Target, the 50S ribosomal protein L7ae from a Bacillota bacterium: MSYLNMLGLAQAAGAVVAGEGAVEAALRKSRVRLLLLASDASSNTTKRFRNLARRFQVPLLVIPASKDELGKCIGKGMRAVVGLTRHEFARLIEQGVQHEERAKTL

Starting nanobody, numbered sequentially along the chain: QVQLQESGGGLVQAGGSLRLSCAASGYTFSDYIFGWYRQAPGKEREFVAAISNLGSTYYADSVKGRFTISRDNAKNTVYLQMNSLKPEDTAVYYCAAIEVSGGGTAYWGQGTQVTVSS

A model of the two together, with the target as the first chain:
């Protein structure tokens, strides 16, 4: 998951918000460019953030990483959801996810 | 483009200290955010610490209070001071960089081995 390794650096750039409350607050302030949802997020969390993503018109990716793996990318405990707040990092992550999905289907 | 070279790794007893250095060359150091990552055998690369271009620092929970990241813009060098080392800290440590205003390209060093014996 090379694209996830950049989340720690993106965090230092001020481009990451993590955790359900912080991400929702950032969404309501129109600061989120991309939502990442862990593959093992609860059904309640998944529904909540799909609805928020639709409401605020923010793309959401369910990634093949667990809550534990997603939290570790930023040096923290489990995180079901992460938001990217800068376009350049959001684009980089989105492209990385799509590249890995295409490589798996060859 | 920036080139990164780590140094300062080695063998140390538990409870000891090491200081890693990451020398950056070939471009404007002050425009970059730097980080340290580590990878133990058979495990995925793990975030350790990062320092922004303005000097703000971020740490993984597993190292907070024991490790300190710093930068010296005059020497184009990033440091990782590692205190109270544990066997769990044994890994190859990588320096990484990303340009604040660039297209998000990340640069990686070749790594330096840190081994903490019990």
């Amino acid at each position: 998951m090379s694209y996830l390794n950049m989340l720690g650096l993106a965090q230092a750039a001020g481009a990451v918000v993590a955790g359900e409350g912080a991400v929702e607050a950032a969404l309501r302030k129109s600061r989120v460019r991309l939502l990442l949802l862990a593959s093992d997020a609860s059904s309640n969390t998944t529904k909540r953030f799909r609805n928020l993503a639709r409401r605020f018109q923010v793309p959401l990716l369910v990634i093949p990483a667990s809550k534990d793996e997603l939290g570790k990318c930023i040096g923290k405990g489990m995180r079901a959801v992460v938001g990217l707040t800068r376009h350049e990092f959001a684009r980089l992550i989105e492209q990385g996810v799509q590249h890995e999905e295409r490589a798996k289907t060859l | 483009q920036v080139q990164l070279q780590e140094s300062g790794g080695g063998l140390v007893q538990a409870g000891g200290s090491l200081r890693l250095s990451c020398a950056a060359s070939g471009y404007t150091f002050s425009d970059y955010i730097f980080g340290w990552y580590r990878q133990a055998p058979g495990k995925e690369r793990e975030f350790v610490a990062a320092i922004s271009n303005l000097g703000s620092t971020y740490y993984a929970d597993s190292v907070k209070g024991r490790f300190t990241i710093s930068r010296d813009n005059a020497k184009n060098t990033v440091y990782l001071q590692m205190n109270s080392l544990k066997p769990e800290d044994t890994a190859v440590y990588y320096c990484a960089a990303i340009e604040v205003s660039g297209g998000g390209t990340a640069y990686w060093g070749q790594g330096t081995q840190v081994t903490v014996s019990s």

All structures here were predicted, and the binding outcomes were computed from them rather than measured.

Round 1 introduced Ile33Val in the binder's CDR1, following which it was predicted to bind the target more strongly. Ile33 had rested against target Ala12 and Ala13. Valine kept both contacts and added target Leu9, although it is one carbon smaller. The shorter branched side chain may have settled more easily against this nonpolar stretch of helix in the starting design. The Val33 variant became the incumbent, the design on which further mutations were made.

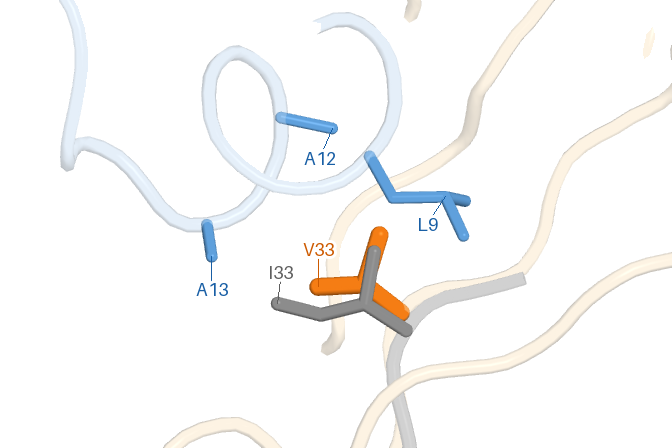
Ile33Val beside target Leu9, Ala12 and Ala13, with the old side chain in gray, the new one in orange and target residues in blue. These views use one predicted model apiece and draw its polar contacts as dashes; a bond that most other predictions lack is treated as absent in the text.

In round 2, the CDR2 variant Ala50Ser behaved in the prediction as a severely compromised binder. Ala50 had only grazed target Gly8 and Ala12, and with serine there the nanobody could not be placed reliably on the target. A hydroxyl is costly to bury without a hydrogen-bond partner, and perhaps it found none in this setting. The incumbent kept Ala50.

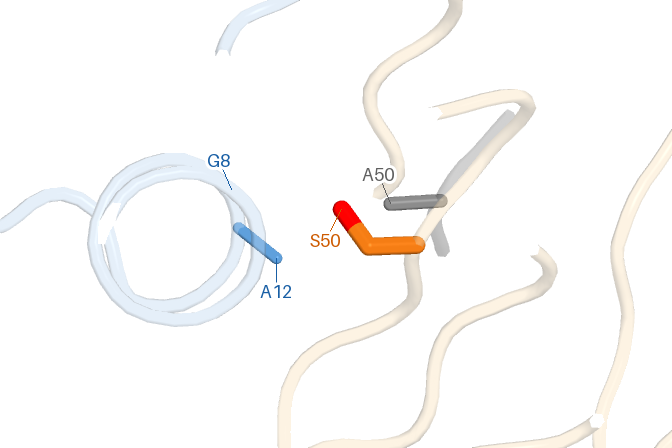
Ala50Ser, with target Gly8 and Ala12.

Round 3 tested Tyr58Ala, also in CDR2, and predicted affinity fell far below the incumbent's. The tyrosine had lain against target Gln11 and Ala12, whereas the alanine variant gave no dependable model of the complex. Cutting an aromatic side chain back to a methyl group probably removed packing that this particular design could not replace. Tyr58 stayed.

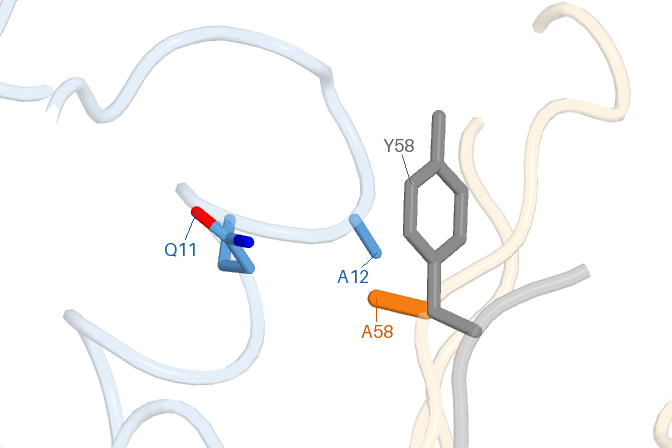
Tyr58Ala, with target Gln11 and Ala12.

Following Ile98Phe in CDR3 in round 4, the binder was expected to bind much more weakly. Ile98 had fitted against target Leu9 and Phe89, and no convincing arrangement emerged for its replacement. Phenylalanine is also hydrophobic, so the likelier difficulty was the size and flat shape of its ring. The mutation was dropped.

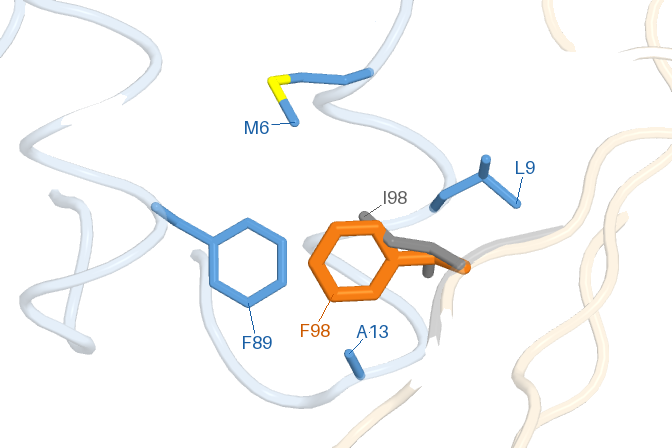
Ile98Phe overlaid on the earlier pose, with target Met6, Leu9, Ala13 and Phe89.

Round 5 combined Ser30Arg and Val33Ala in CDR1 with Ile98Ala in CDR3, and the variant was modelled as a far poorer binder. Ser30 had made no lasting contact, but Val33 had covered target Leu9, Ala12 and Ala13, and Ile98 had met target Leu9 and Phe89. The variant's position on the target was uncertain. Two alanines plausibly left too little nonpolar surface around target Leu9, though the arginine's part could not be separated. The incumbent stood.

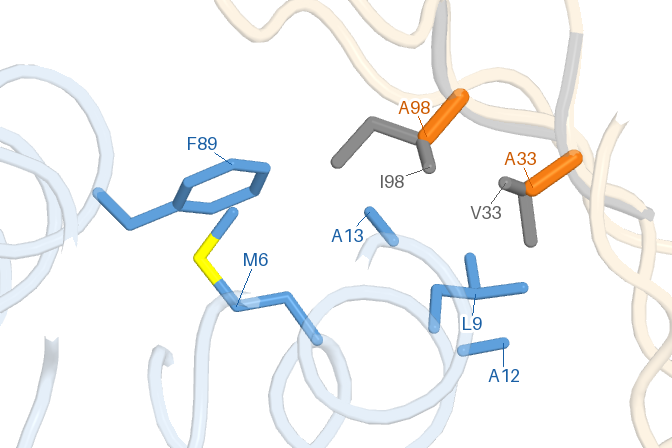
Ile98Ala and Val33Ala overlaid on the earlier pose, with target Met6, Leu9, Ala12, Ala13 and Phe89.

In round 6, computed affinity following the CDR3 mutations Ile98Ser, Val100Phe and Ala106Asn decreased sharply. In the incumbent, Ile98 supplied hydrophobic packing, the backbone of Val100 hydrogen-bonded to target Arg86, and Ala106 had no consistent partner. No trustworthy complex was obtained for comparison. A small polar serine seemed a poor match for target Leu9 and Phe89, but any of the three mutations could have contributed. None was kept.

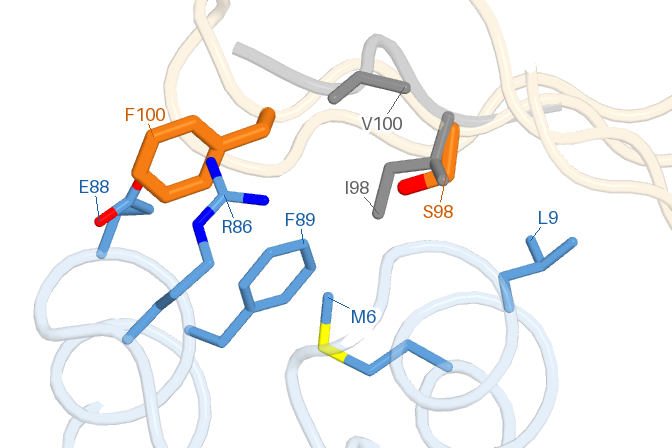
Ile98Ser and Val100Phe overlaid on the earlier pose, with target Met6, Leu9, Arg86, Glu88 and Phe89.

Round 7 brought Gly35Trp in CDR1 with Ala96Met and Ser101Trp in CDR3, after which the binder was predicted to bind far more weakly. Gly35 and Ala96 had been just within reach of target Leu9, and Ser101 had brushed target Arg86. The enlarged side chains could not be assigned reliable contacts. Light contact need not mean spare room, and the added bulk may have crowded the interface or the nanobody's own fold. All three were discarded.

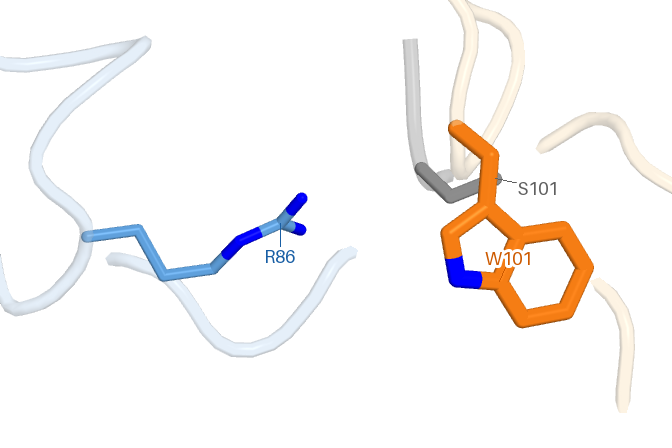
Ser101Trp, with target Arg86.

The round 8 variant, carrying Val33Ser in CDR1 and Val100Leu and Ala106Gln in CDR3, behaved computationally as a badly compromised binder. Its placement was too uncertain to show what became of Val33's packing or Val100's backbone bond to target Arg86. Serine would have presented a hydroxyl to target Leu9, Ala12 and Ala13, a possible cause that this combination did not isolate. The incumbent was unchanged.

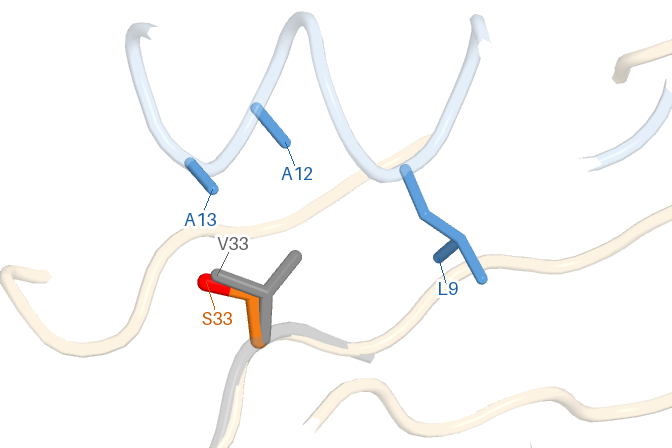
Val33Ser overlaid on the earlier pose, with target Leu9, Ala12 and Ala13.

Round 9 paired Ala97Val with Val100Glu in CDR3, and expected affinity dropped steeply relative to the incumbent. Ala97 had made marginal contact with target Leu9, and Val100 had engaged target Arg86 through its backbone. Glutamate can pair with arginine, but no credible binding mode appeared to support such a salt bridge. The new charge or the extra branching at binder position 97 may have disturbed the loop. Neither was retained.

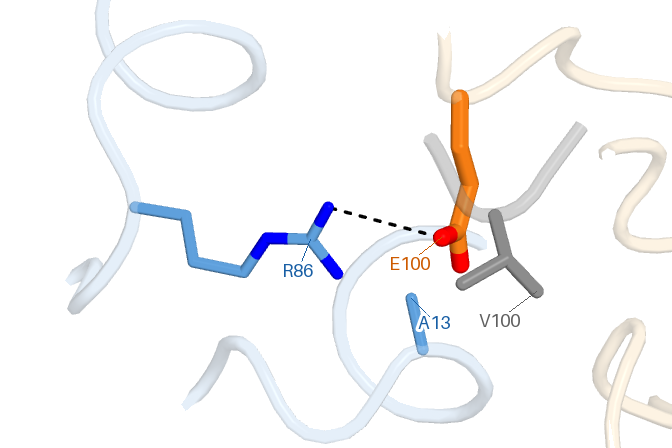
Val100Glu, with target Ala13 and Arg86.

Following Ile98Val alone in round 10, modelled binding was much weaker. The mutation took a single carbon from the CDR3 side chain that had touched target Leu9 and Phe89, and the complex was no longer well defined. Together with the phenylalanine result, this suggested that the position was sensitive to size in both directions. Ile98 remained.

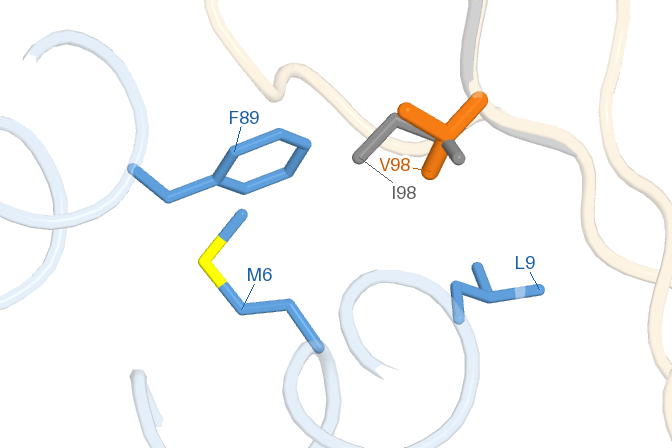
Ile98Val overlaid on the earlier pose, with target Met6, Leu9 and Phe89.

In round 11, the CDR2 variant Tyr59Gln behaved as an improved binder in the prediction. Tyrosine and glutamine alike only skimmed target Gly75 and Lys76, so their own contacts did not explain the gain. Nearby, binder Asp61 gained packing against target Lys76, which hinted at an indirect adjustment against this target loop. Gln59 was carried forward with Val33.

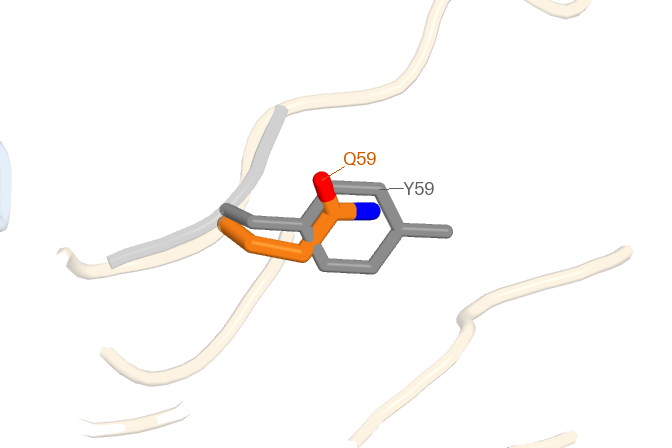
Tyr59Gln, with no target residue near enough to be drawn.

Round 12 repeated Ala50Ser on the new incumbent, and predicted affinity decreased greatly. Ala50 had still been in faint contact with target Gly8 and Ala12, and the serine variant again lacked a reliable placement. Gln59 had apparently done nothing to accommodate the hydroxyl, and the mutation was set aside.

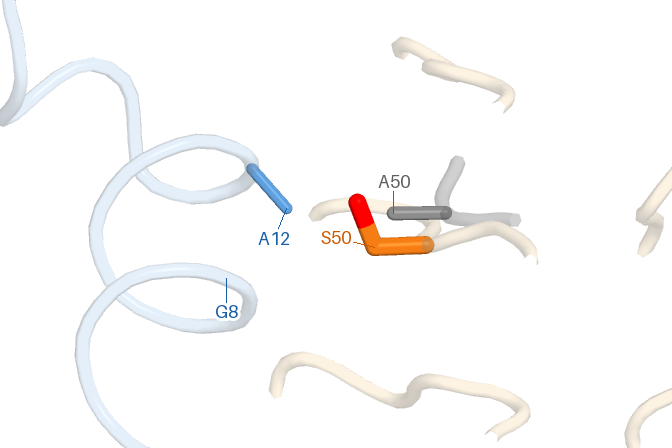
Ala50Ser beside target Gly8 and Ala12.

Following Val33Ile and Tyr58Ala together in round 13, the binder was predicted to bind more strongly. The restored Ile33 met target Leu9 and Phe89, where valine had met Leu9, Ala12 and Ala13. Ala58 kept the tyrosine's contact with target Gln11 but gave up Ala12. Other CDR2 residues came into play: Ala50 packed against target Leu9, Ser52 against target Ala12, and Ser56 hydrogen-bonded to that alanine's backbone. In exchange, binder Tyr37 lost its bond to the backbone of target Leu9, Phe47 left target Gly75, and Ile98 left target Phe89.

The pattern suggested a shift in seating, with removal of the ring letting CDR2 approach the helix. Tyr58Ala had fared very poorly alongside Val33 and Tyr59, so its effect seemed to depend on Ile33, Gln59 or both. The double mutant became the incumbent.

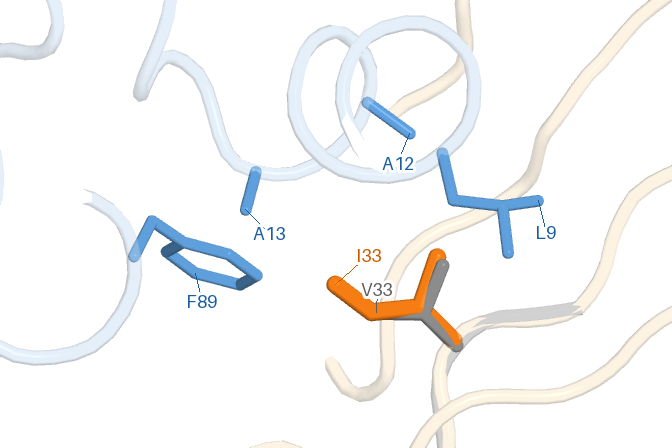
Val33Ile, with the old binder overlaid on the new pose, beside target Leu9, Ala12, Ala13 and Phe89.

Round 14 joined Ala50Ser and Thr57Val in CDR2 with Ile98Leu in CDR3, and the variant was computed to be an improved binder. Ser50 preserved alanine's packing against target Leu9 and added a hydrogen bond to the backbone of target Gly8. Val57, like threonine, scarcely reached target Ala12, although neighbouring Ala58 now rested against it. Leu98 contacted target Leu9, where isoleucine had lately touched both Met6 and Leu9.

The reseated CDR2 may have given the serine hydroxyl a partner unavailable in rounds 2 and 12, while leucine conserved isoleucine's size and hydrophobicity. No mutation could be credited alone, and all three entered the incumbent.

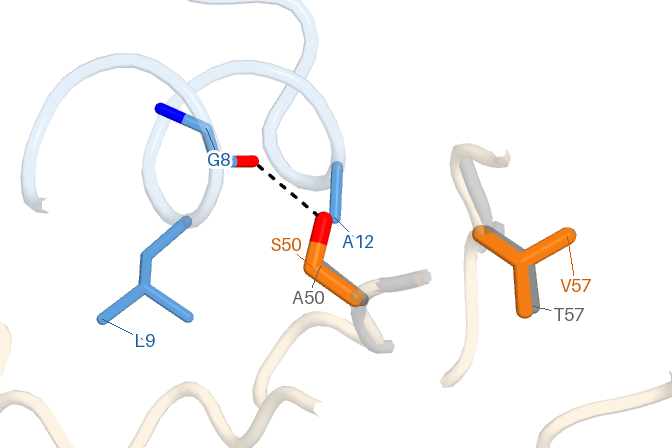
Ala50Ser and Thr57Val, with target Gly8, Leu9 and Ala12.

In round 15, modelled affinity following Ser52Asn in CDR2 and Gly104Arg in CDR3 fell by a wide margin. Ser52 had nestled against target Ala12 and Ala13, while Gly104 had lain at the fringe of target Met6 and Leu92. The new contacts could not be established. Asparagine may have been too large so near the helix, or arginine may have cost CDR3 the flexibility of glycine. Both were dropped.

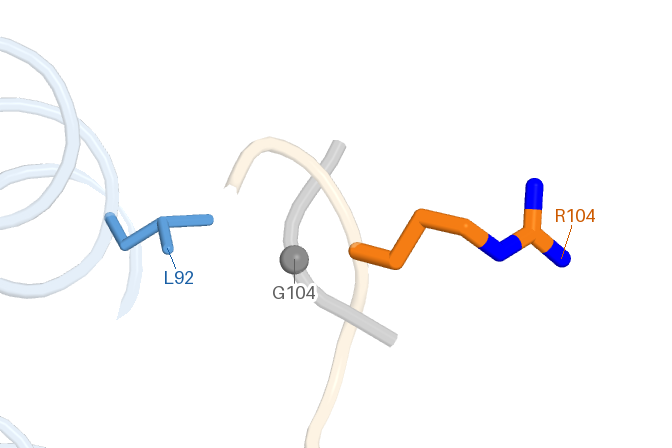
Gly104Arg, with target Leu92.

Round 16 made Ser52Asn and Ala58Ile in CDR2 and Ala106Leu in CDR3, following which the binder was expected to bind far more weakly. Asn52 only brushed target Ala12, where serine had packed against both Ala12 and Ala13. Ile58 retained target Gln11 and Ala12, and Leu106 exchanged target Met1 for Asn5 and Met6. Elsewhere, binder Ile33 traded target Phe89 for Ala13, Phe47 gained target Cys73, and Ser50 lost both its bond to target Gly8 and its packing against Leu9. The larger side chains had plausibly pushed CDR2 away from the helix, at a cost the new contacts did not repay. The incumbent held.

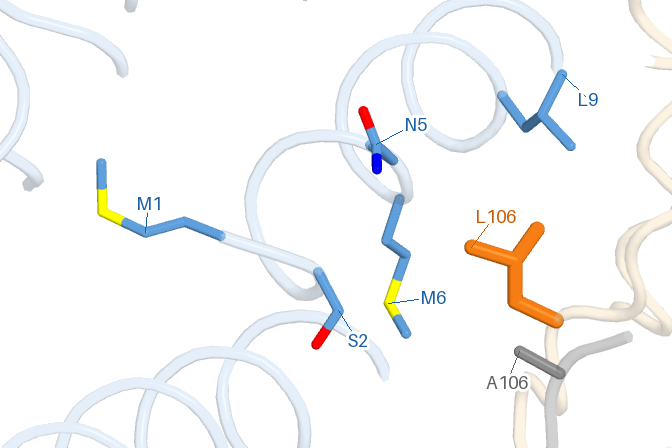
Ala106Leu, with target Met1, Ser2, Asn5, Met6 and Leu9.

In round 17, the CDR1 variant Ile33Ser was predicted to be a heavily compromised binder. Ile33 had spanned target Leu9 and Phe89, and the serine variant yielded no dependable complex. This single mutation supported what rounds 5 and 8 had only suggested, that the position needed a substantial nonpolar side chain. Ile33 was kept.

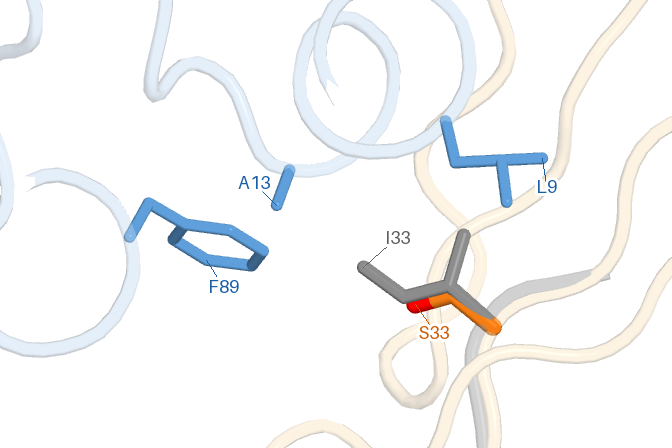
Ile33Ser overlaid on the earlier pose, with target Leu9, Ala13 and Phe89.

Round 18 combined Ala58Tyr in CDR2 with Leu98His in CDR3, and computed affinity decreased sharply against the incumbent. Ala58 had sat against target Gln11 and Ala12, and Leu98 against target Leu9, but neither replacement could be located with confidence. The tyrosine may no longer have fitted the reseated CDR2, and histidine offered a polar ring to a nonpolar partner. Their effects were not separated, and neither was adopted.

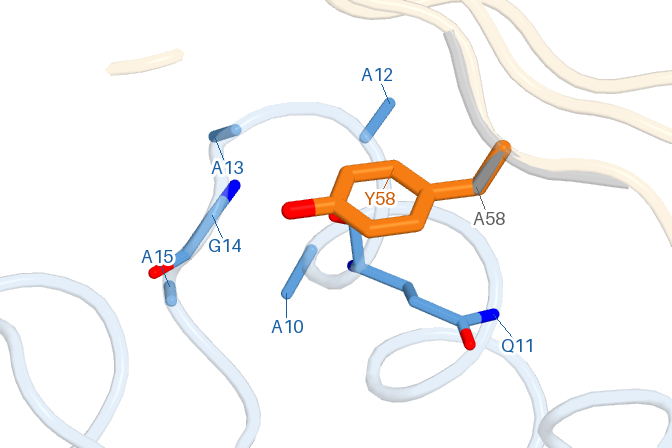
Ala58Tyr overlaid on the earlier pose, with target residues Ala10 through Ala15.

The best design overall was the incumbent from round 14. It differed from the start by Ala50Ser, Thr57Val, Tyr58Ala, Tyr59Gln and Ile98Leu, position 33 having returned to isoleucine. It was predicted to bind far better than the starting nanobody, with a confidently modelled interface.

Final sequence: QVQLQESGGGLVQAGGSLRLSCAASGYTFSDYIFGWYRQAPGKEREFVASISNLGSVAQADSVKGRFTISRDNAKNTVYLQMNSLKPEDTAVYYCAALEVSGGGTAYWGQGTQVTVSS

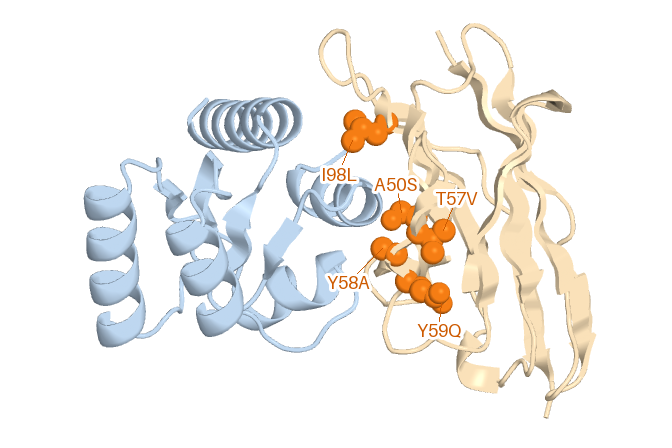
The whole final complex, with the target in pale blue, the binder in pale orange and side chains that differ from the start as orange spheres.

The predictions favored a binder that surrounded target Leu9 with medium-sized hydrophobic side chains. Binder position 33 took valine or isoleucine depending on its surroundings, with the final isoleucine also reaching target Phe89, and position 98 took isoleucine or leucine. Along target Gly8 to Ala13, the favored CDR2 presented small residues: Ser52 and Ala58 for close packing, and Ser50 and Ser56 for hydrogen bonds to the target backbone. Ser50 and Ala58 were favored only in combination with other changes.

Framework residues, never varied, carried much of the remaining modelled interface. Binder Tyr37 packed against target Asn5 and Leu9 and bonded to the Asn5 backbone, Phe47 covered target Gly8 and Ile74, and Trp108 met target Met1 and Asn5. Binder Ala60 and Asp61 held the target loop at Gly75, with Asp61 also forming a salt bridge to target Lys76.

The predictions disfavored serine at binder position 33 and either a smaller or an aromatic side chain at 98. They also went against every combination that put a polar residue at 98, enlarged Ser52, replaced Val100 or added bulk at lightly touching CDR3 positions, although those mutations were never tested alone.